# Nanobody substitutions against a Vibrio pectenicida DUF3283 family protein

The target is a DUF3283 family protein from Vibrio pectenicida.

Target sequence: MSINLSTLPAKEKNKIEFDKQASFLVWKMRESKTGSEGIAQCAEKIRDPDERNAFLESVAKYKRTMGVA

Starting nanobody, numbered sequentially rather than by an antibody scheme: QVQLQESGGGLVQPGGSLRLSCAASGSLSNIKIMGWYRQDPGKGRELVALINSKSVTLYAGSVKGRFTISRDNAKNTVYLEMSSLKPEDTAVYYCNALARLSSSSVEDFWGQGTQVTVSS

This is the structural model for those sequences.
Amino acid sequence: MSINLSTLPAKEKNKIEFDKQASFLVWKMRESKTGSEGIAQCAEKIRDPDERNAFLESVAKYKRTMGVA
Amino acid sequence: QVQLQESGGGLVQPGGSLRLSCAASGSLSNIKIMGWYRQDPGKGRELVALINSKSVTLYAGSVKGRFTISRDNAKNTVYLEMSSLKPEDTAVYYCNALARLSSSSVEDFWGQGTQVTVSS
Repeated sequence: MSINLSTLPAKEKNKIEFDKQASFLVWKMRESKTGSEGIAQCAEKIRDPDERNAFLESVAKYKRTMGVA
Repeated sequence: QVQLQESGGGLVQPGGSLRLSCAASGSLSNIKIMGWYRQDPGKGRELVALINSKSVTLYAGSVKGRFTISRDNAKNTVYLEMSSLKPEDTAVYYCNALARLSSSSVEDFWGQGTQVTVSS
């Protein structure tokens, strides 16, 4: 059973989208050894502190999972 | 309200090290993320590093591997340990706290800044 995103609060939907962005940016960083600036830029654009925290934690998670420093 | 007081800036030779401190006081329970920014005259503030309450960190690419952000929750203090300093690191460094004041209200709090000068 898939989760229906239309029933989640906006903050939770945003955290899901930022988790996807974090995964992509870390993958890109691993593949090309670039993208560190993209991660920082994305973090700065997220003005909600709870959403920004979720993004930071997702980035850290994917760095550990993908073996990126 | 949140007040931030930086210290630790100064003049240092290239390759040298400095440690900046930022002590937070006031209404601390609302602070979600702290960090350091820096600014050259006439330019906008540039992100240097962020740290959250779980000590998860993020660095600007230009300082990664040379700077370390850390926090001491008991002292409500955030540190920036800077090593392998270069002339391009010369700037006023500002401590920042990003806080949620209400369900719809978010605020940045800034220190007064501390000058770091890297010059021979």

All structures and binding effects here are computed predictions, not measurements.

## Lys32Gln

In the starting nanobody, our first template, CDR1's Lys32 rests against target Pro49 and forms a salt bridge with target Asp50. The Lys32Gln mutant seems, by prediction, to bind far less strongly than the template. The model cannot place it reliably on the target. Glutamine is long and polar but uncharged, so losing the salt bridge is the likely cause.

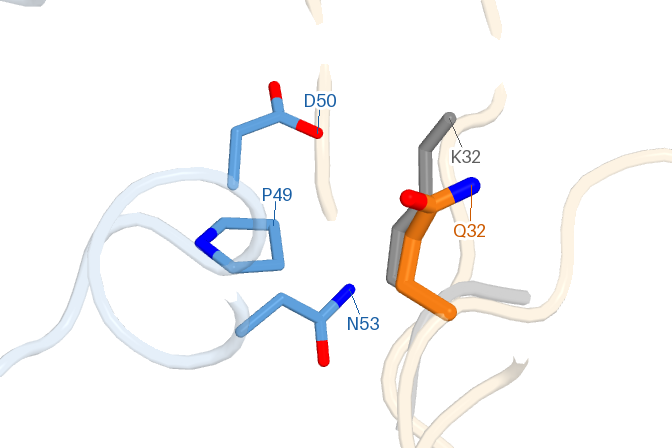
Lys32Gln overlaid on the template's pose near target Pro49 and Asp50, with the old side chain gray, the new one orange and target residues blue. Only one of the repeated predictions is pictured each time, with dashes for its possible hydrogen bonds; only those that persist from model to model count as bonds in the text.

## Leu58Phe, Tyr59Gln and Arg100Gln

In CDR2, Leu58 sits against target Ile39, Ala40 and Leu56, while Tyr59 grazes target Ser36 and Ala40. CDR3's Arg100 makes salt bridges to target Asp48 and Asp50, touching Pro49 and lying near the like-charged Lys11. The predicted call is much weaker binding, with no dependable pose. Phenylalanine may crowd the hydrophobic patch, but the three effects cannot be separated.

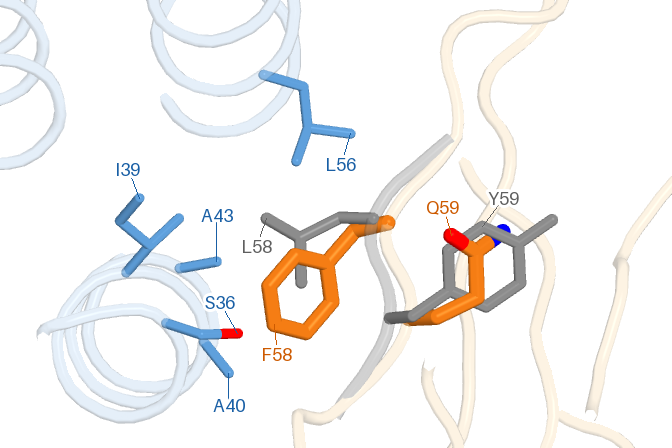
Leu58Phe and Tyr59Gln on the template's pose, near target Ser36, Ile39, Ala40 and Leu56.

## Ile33Met, Asn52His and Val106Ala

CDR1's Ile33 lies against target Arg52 and Asn53, CDR2's Asn52 hydrogen-bonds to target Glu57, and CDR3's Val106 touches target Pro49. Were the binder to take on these substitutions, the expected result would be a large loss of binding. No trustworthy complex emerges. Methionine changes the packing shape and histidine the hydrogen-bond geometry, though any of the three could be responsible.

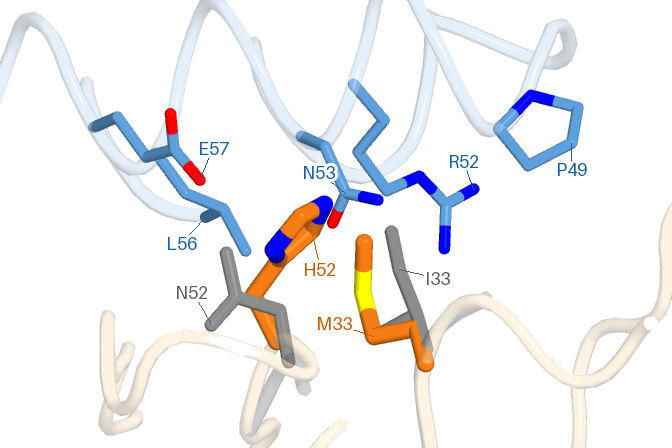
Ile33Met and Asn52His on the template's pose, near target Arg52, Asn53 and Glu57.

## Asn52His, Tyr59His and Leu98Met

Besides Asn52's bond to target Glu57 and Tyr59's light contact, this mutant alters CDR3's Leu98, which leans on target Pro49 and Arg52. Once these substitutions are made, the modelled interaction is severely undermined and the pose is uncertain. Asn52His recurs here, making it a suspect, but it is never tested alone.

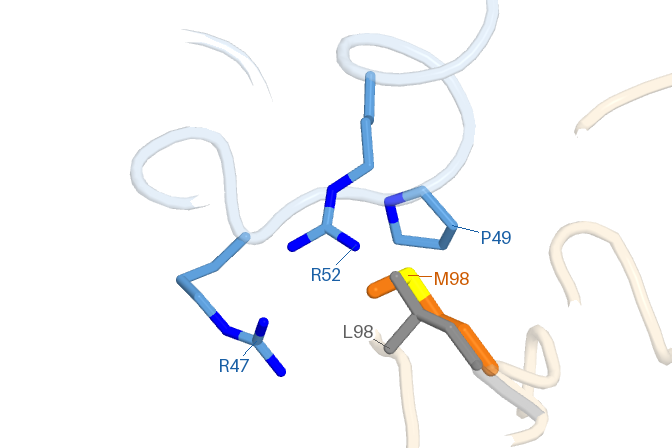
Leu98Met on the template's pose, near target Arg47, Pro49 and Arg52.

## Asn52Tyr, Leu98Tyr and Arg100Phe

Aromatic rings replace Asn52, the partner of target Glu57, along with Leu98 and Arg100, which both touch target Pro49. The binder is then predicted to grip far more loosely than the template, without a clear docking position. Phenylalanine offers the target's Asp48 and Asp50 neither charge nor hydrogen bonds, which may contribute, as may either bulky tyrosine.

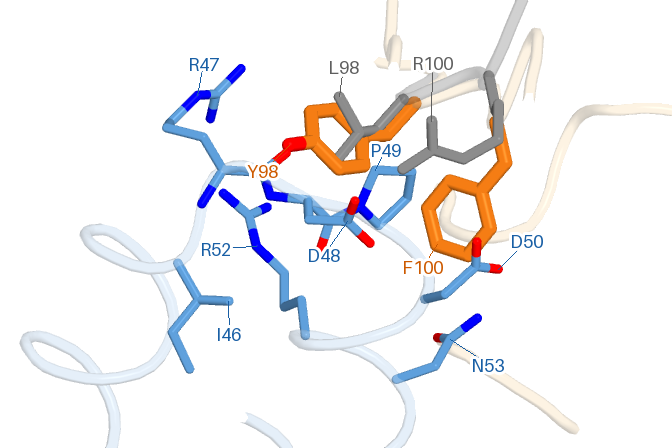
Arg100Phe and Leu98Tyr on the template's pose, along target Ile46 to Asp50 and Arg52.

## Ile33Val

This substitution trims a single carbon from the side chain resting on target Arg52 and Asn53. The mutant appears to bind much less strongly in the prediction, which gives no reliable pose. Valine keeps the branching and hydrophobicity, so isoleucine's extra reach probably matters.

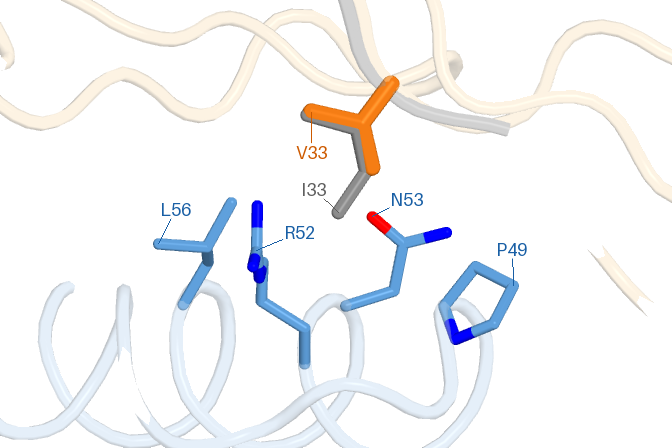
Ile33Val on the template's pose, near target Arg52 and Asn53.

## Ile33Met, Val56Ala and Ala99Val

Ile33 meets target Arg52 and Asn53, CDR2's Val56 touches target Leu56, and CDR3's Ala99 has no lasting target contact. The computed verdict is greatly weakened binding, with the placement unresolved. Reshaping position 33 and shrinking position 56 could both loosen the packing, but neither is isolated from Ala99Val.

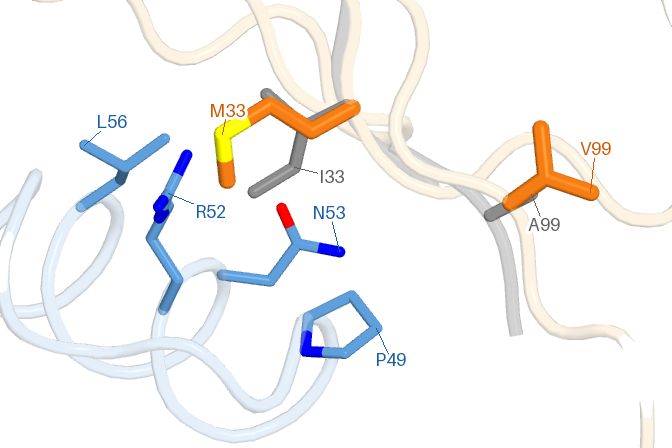
Ile33Met and Ala99Val on the template's pose, with target Pro49, Arg52, Asn53 and Leu56.

## Ile33Thr

Threonine puts a hydroxyl where Ile33 meets target Arg52 and Asn53. Were the binder to adopt it, predicted binding would fall sharply. The model finds no convincing complex. Like valine, threonine is short, and its polarity apparently does not make up for the lost packing.

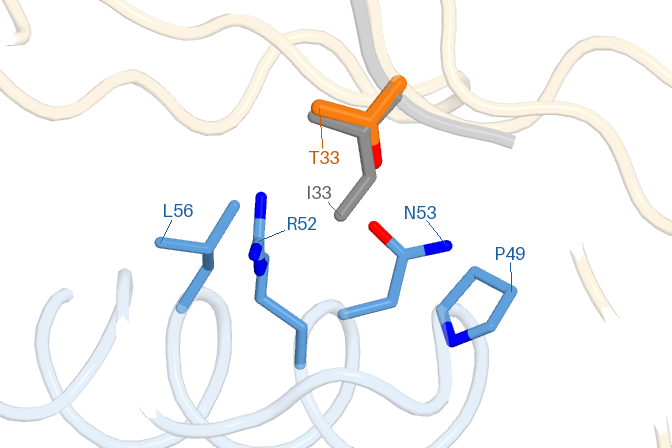
Ile33Thr on the template's pose, near target Arg52 and Asn53.

## Ala99Gly

Ala99 lies between the binder's Leu98 and Arg100 and makes no persistent target contact itself. Once it becomes glycine, the predicted interaction is badly undermined, leaving no credible pose. Contacts do not explain this. Glycine may make CDR3 too flexible to hold the neighboring side chains in place.

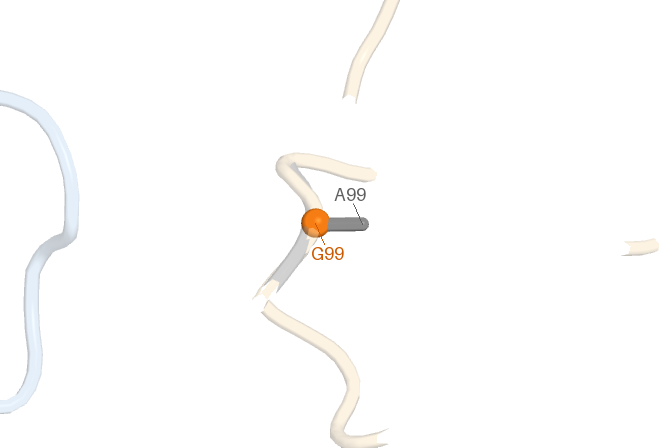
Ala99Gly on the template's pose, with no target residue close enough to draw.

## Val56Arg, Leu58Ala and Arg100His

Val56 and Leu58 both touch target Leu56, Leu58 also reaches target Ile39 and Ala40, and Arg100 pairs with the target's Asp48 and Asp50. With all three replaced, the binder is expected to hold on far more loosely, and its position is unclear. Adding charge beside a hydrophobic patch while removing bulk from it looks costly, though histidine may share the blame.

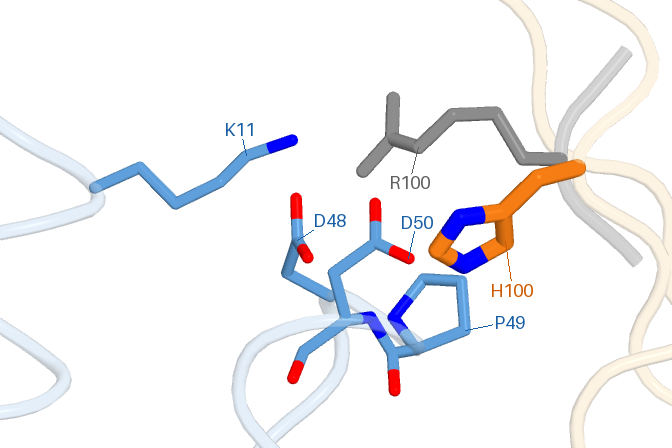
Arg100His on the template's pose, near target Lys11, Asp48, Pro49 and Asp50.

## Leu58Gln

Here only Leu58 changes, over target Ile39, Ala40 and Leu56. This mutant seems to bind far less strongly in the model, which settles on no particular pose. Glutamine is about leucine's size, so the likely problem is burying an amide against side chains that cannot hydrogen-bond to it.

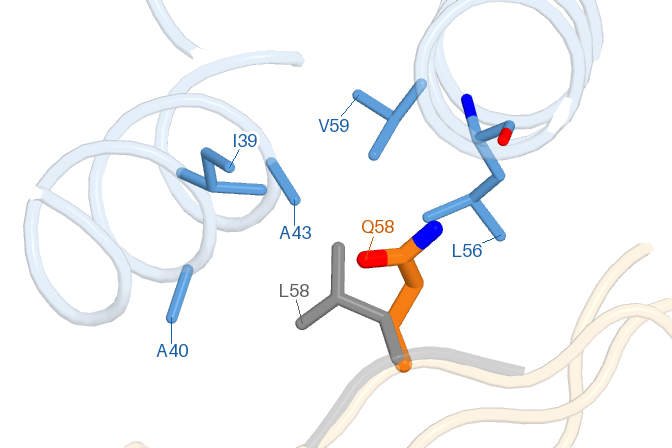
Leu58Gln on the template's pose, near target Ile39, Ala40, Ala43 and Leu56.

## Tyr59Arg, Leu98Ile and Arg100Glu

Tyr59 brushes target Ser36 and Ala40, Leu98 contacts target Pro49 and Arg52, and Arg100 bridges to target Asp48 and Asp50. The prediction reads as a steep drop in binding, without a reliable arrangement of the chains. Glutamate would face two like charges, so repulsion is plausible, although the other substitutions cannot be cleared.

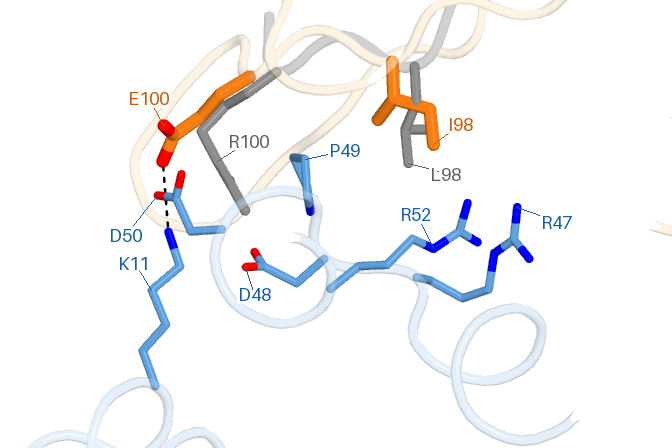
Arg100Glu and Leu98Ile near target Arg47, Asp48, Pro49, Asp50 and Arg52.

## Leu58Pro

Proline replaces the leucine that covers target Ile39, Ala40 and Leu56. Were the binder to carry it, the modelled result would be a major loss of binding. No believable pose remains. Proline reaches less far and lacks a backbone NH, so it may both uncover the patch and distort the binder's strand.

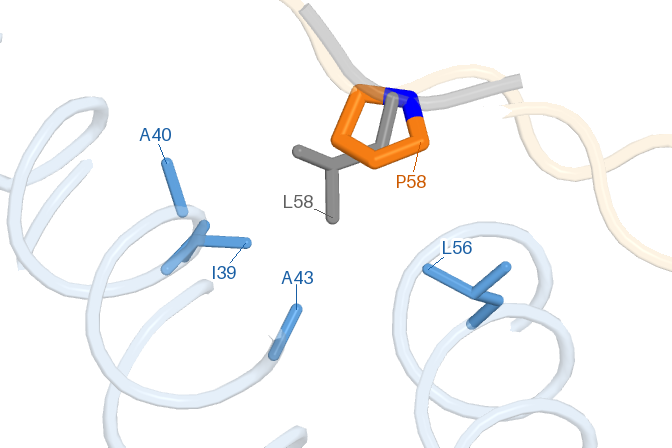
Leu58Pro on the template's pose, near target Ile39, Ala40 and Leu56.

## Val106Ser

Val106 in CDR3 lies against target Pro49. Once it becomes serine, the predicted interaction is strengthened, and this mutant becomes the template. Ser106 still touches target Pro49, so the contacts do not explain the gain. A small polar residue may suit the edge of this charged target loop. The earlier alanine came with other substitutions, so it cannot tell us whether size or the hydroxyl matters.

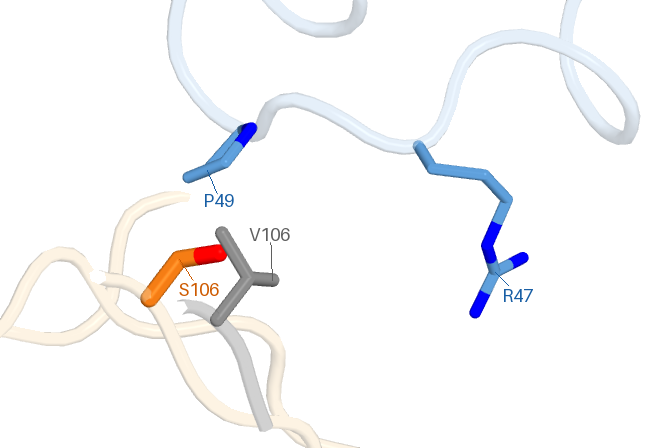
Val106Ser beside target Arg47 and Pro49.

## Leu98Glu

In the Ser106 template, Leu98 still rests on target Pro49 and Arg52. Once Leu98Glu is made, the binder is predicted to grip much more loosely, with no well-defined pose. Target arginines are nearby, but so is target Asp48, and a carboxylate is probably a poor replacement for nonpolar contact with a proline ring.

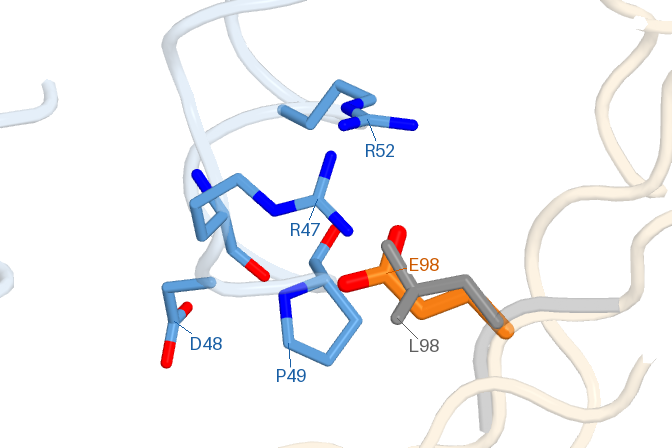
Leu98Glu on the template's pose, near target Arg47, Asp48, Pro49 and Arg52.

## Ile33Leu, Asn52Leu and Ser103Asn

Ile33 contacts target Arg52 and Asn53, Asn52 now hydrogen-bonds to both target Asn53 and Glu57, and CDR3's Ser103 just reaches target Lys11. The mutant's predicted binding looks far weaker than the template's, and its docking is uncertain. Leucine cannot make Asn52's side-chain hydrogen bonds and branches differently from Ile33, but the individual costs are unknown.

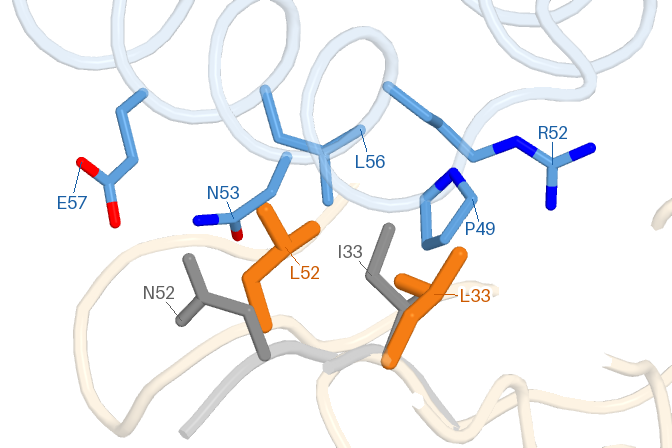
Ile33Leu and Asn52Leu on the template's pose, near target Arg52, Asn53 and Glu57.

## Leu98Phe, Arg100Asn and Asp108Asn

Leu98 touches target Pro49 and Arg52, while Arg100 pairs with target Asp48 and Asp50 near the positive Lys11. CDR3's Asp108, salt-bridged to target Arg47 at the start, has no stable contact in this template. The computed call is improved binding, and all three substitutions join Ser106 in the new template.

Phe98 spreads across target Arg47, Asp48, Pro49 and Arg52. Asn100 keeps the Pro49 contact and hydrogen-bonds to target Asp48 and the backbone of Asp50, while Asn108 stays unengaged. Elsewhere, binder Tyr37 gains packing and a hydrogen bond with target Glu44, Lys32 settles against target Asp50, and framework Leu47 leaves target Ala40.

The ring probably covers the loop better, and asparagine may satisfy it without repelling target Lys11, but no substitution can be credited alone. Arg100's charge is evidently dispensable in this setting, and the earlier Leu98Tyr combination does not rule out aromatics.

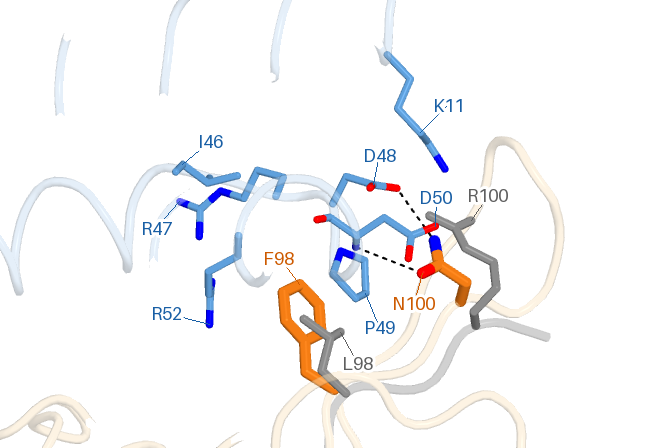
Arg100Asn and Leu98Phe near target Lys11, Arg47, Asp48, Pro49, Asp50 and Arg52.

## Ile33Arg

Ile33 remains against target Arg52 and Asn53 in the updated template. Were the binder to take on arginine there, a large loss of binding would be expected. The model cannot dock this mutant with confidence. Repulsion from target Arg52 may contribute, but the neutral replacements also fare poorly, pointing to a need for isoleucine's shape.

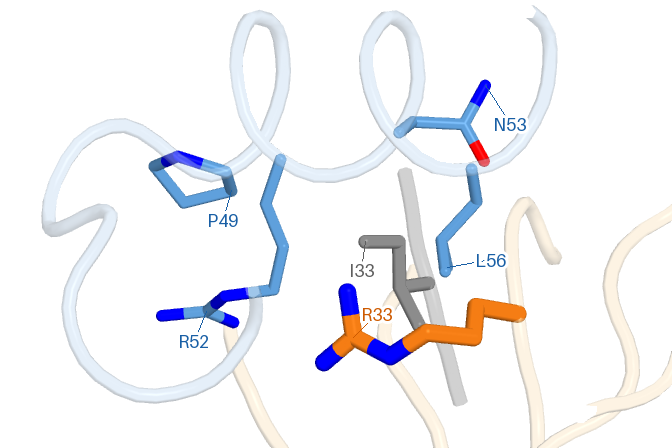
Ile33Arg near target Pro49, Arg52, Asn53 and Leu56.

## Asn52Ser

Asn52 hydrogen-bonds to target Asn53 and Glu57. Once it is shortened to serine, the predicted interaction is heavily undermined and the pose becomes unreliable. A hydroxyl probably cannot span both partners as the amide does. Together with the histidine, tyrosine and leucine mutants, this suggests that both length and bonding geometry matter.

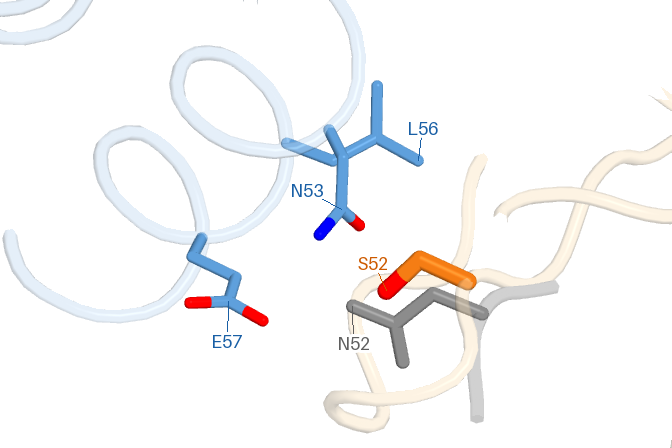
Asn52Ser on the template's pose, near target Asn53, Leu56 and Glu57.

## What this target wants from a binder

The best design carries Leu98Phe, Arg100Asn, Val106Ser and Asp108Asn. It is predicted to bind far better than the starting nanobody, though its modelled interface is only moderately certain.

Final sequence: QVQLQESGGGLVQPGGSLRLSCAASGSLSNIKIMGWYRQDPGKGRELVALINSKSVTLYAGSVKGRFTISRDNAKNTVYLEMSSLKPEDTAVYYCNAFANLSSSSSENFWGQGTQVTVSS

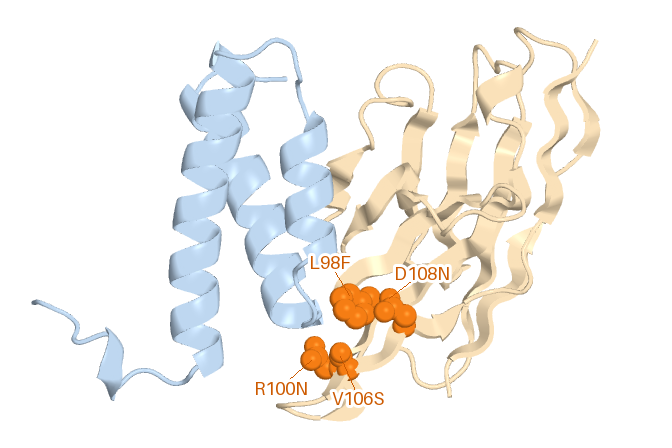
The final complex, with the target pale blue, the binder pale orange and side chains that differ from the start as orange spheres.

Along the target's helices, the predictions favor close-fitting hydrophobic side chains: binder Ile33 against target Arg52 and Asn53, and binder Leu58 over target Ile39, Ala40 and Leu56, with Val56 alongside. They also favor an amide at binder position 52 to bond with target Asn53 and Glu57. Binder Lys54 adds a salt bridge to that glutamate and Tyr37 bonds to target Glu44, though neither is tested.

Around target Arg47 to Asp50, they favor a positive Lys32 facing Asp50, and Phe98 combined with a neutral, hydrogen-bonding Asn100. A small polar residue suits binder position 106, where serine also bonds to the backbone of target Arg47 in the final model.

The predictions argue against neutralizing binder Lys32, reshaping Ile33, shortening Asn52, or introducing glutamine or proline at 58, glutamate at 98 or glycine at 99. Those mutants all lack dependable poses, so the explanations for their losses remain inferences.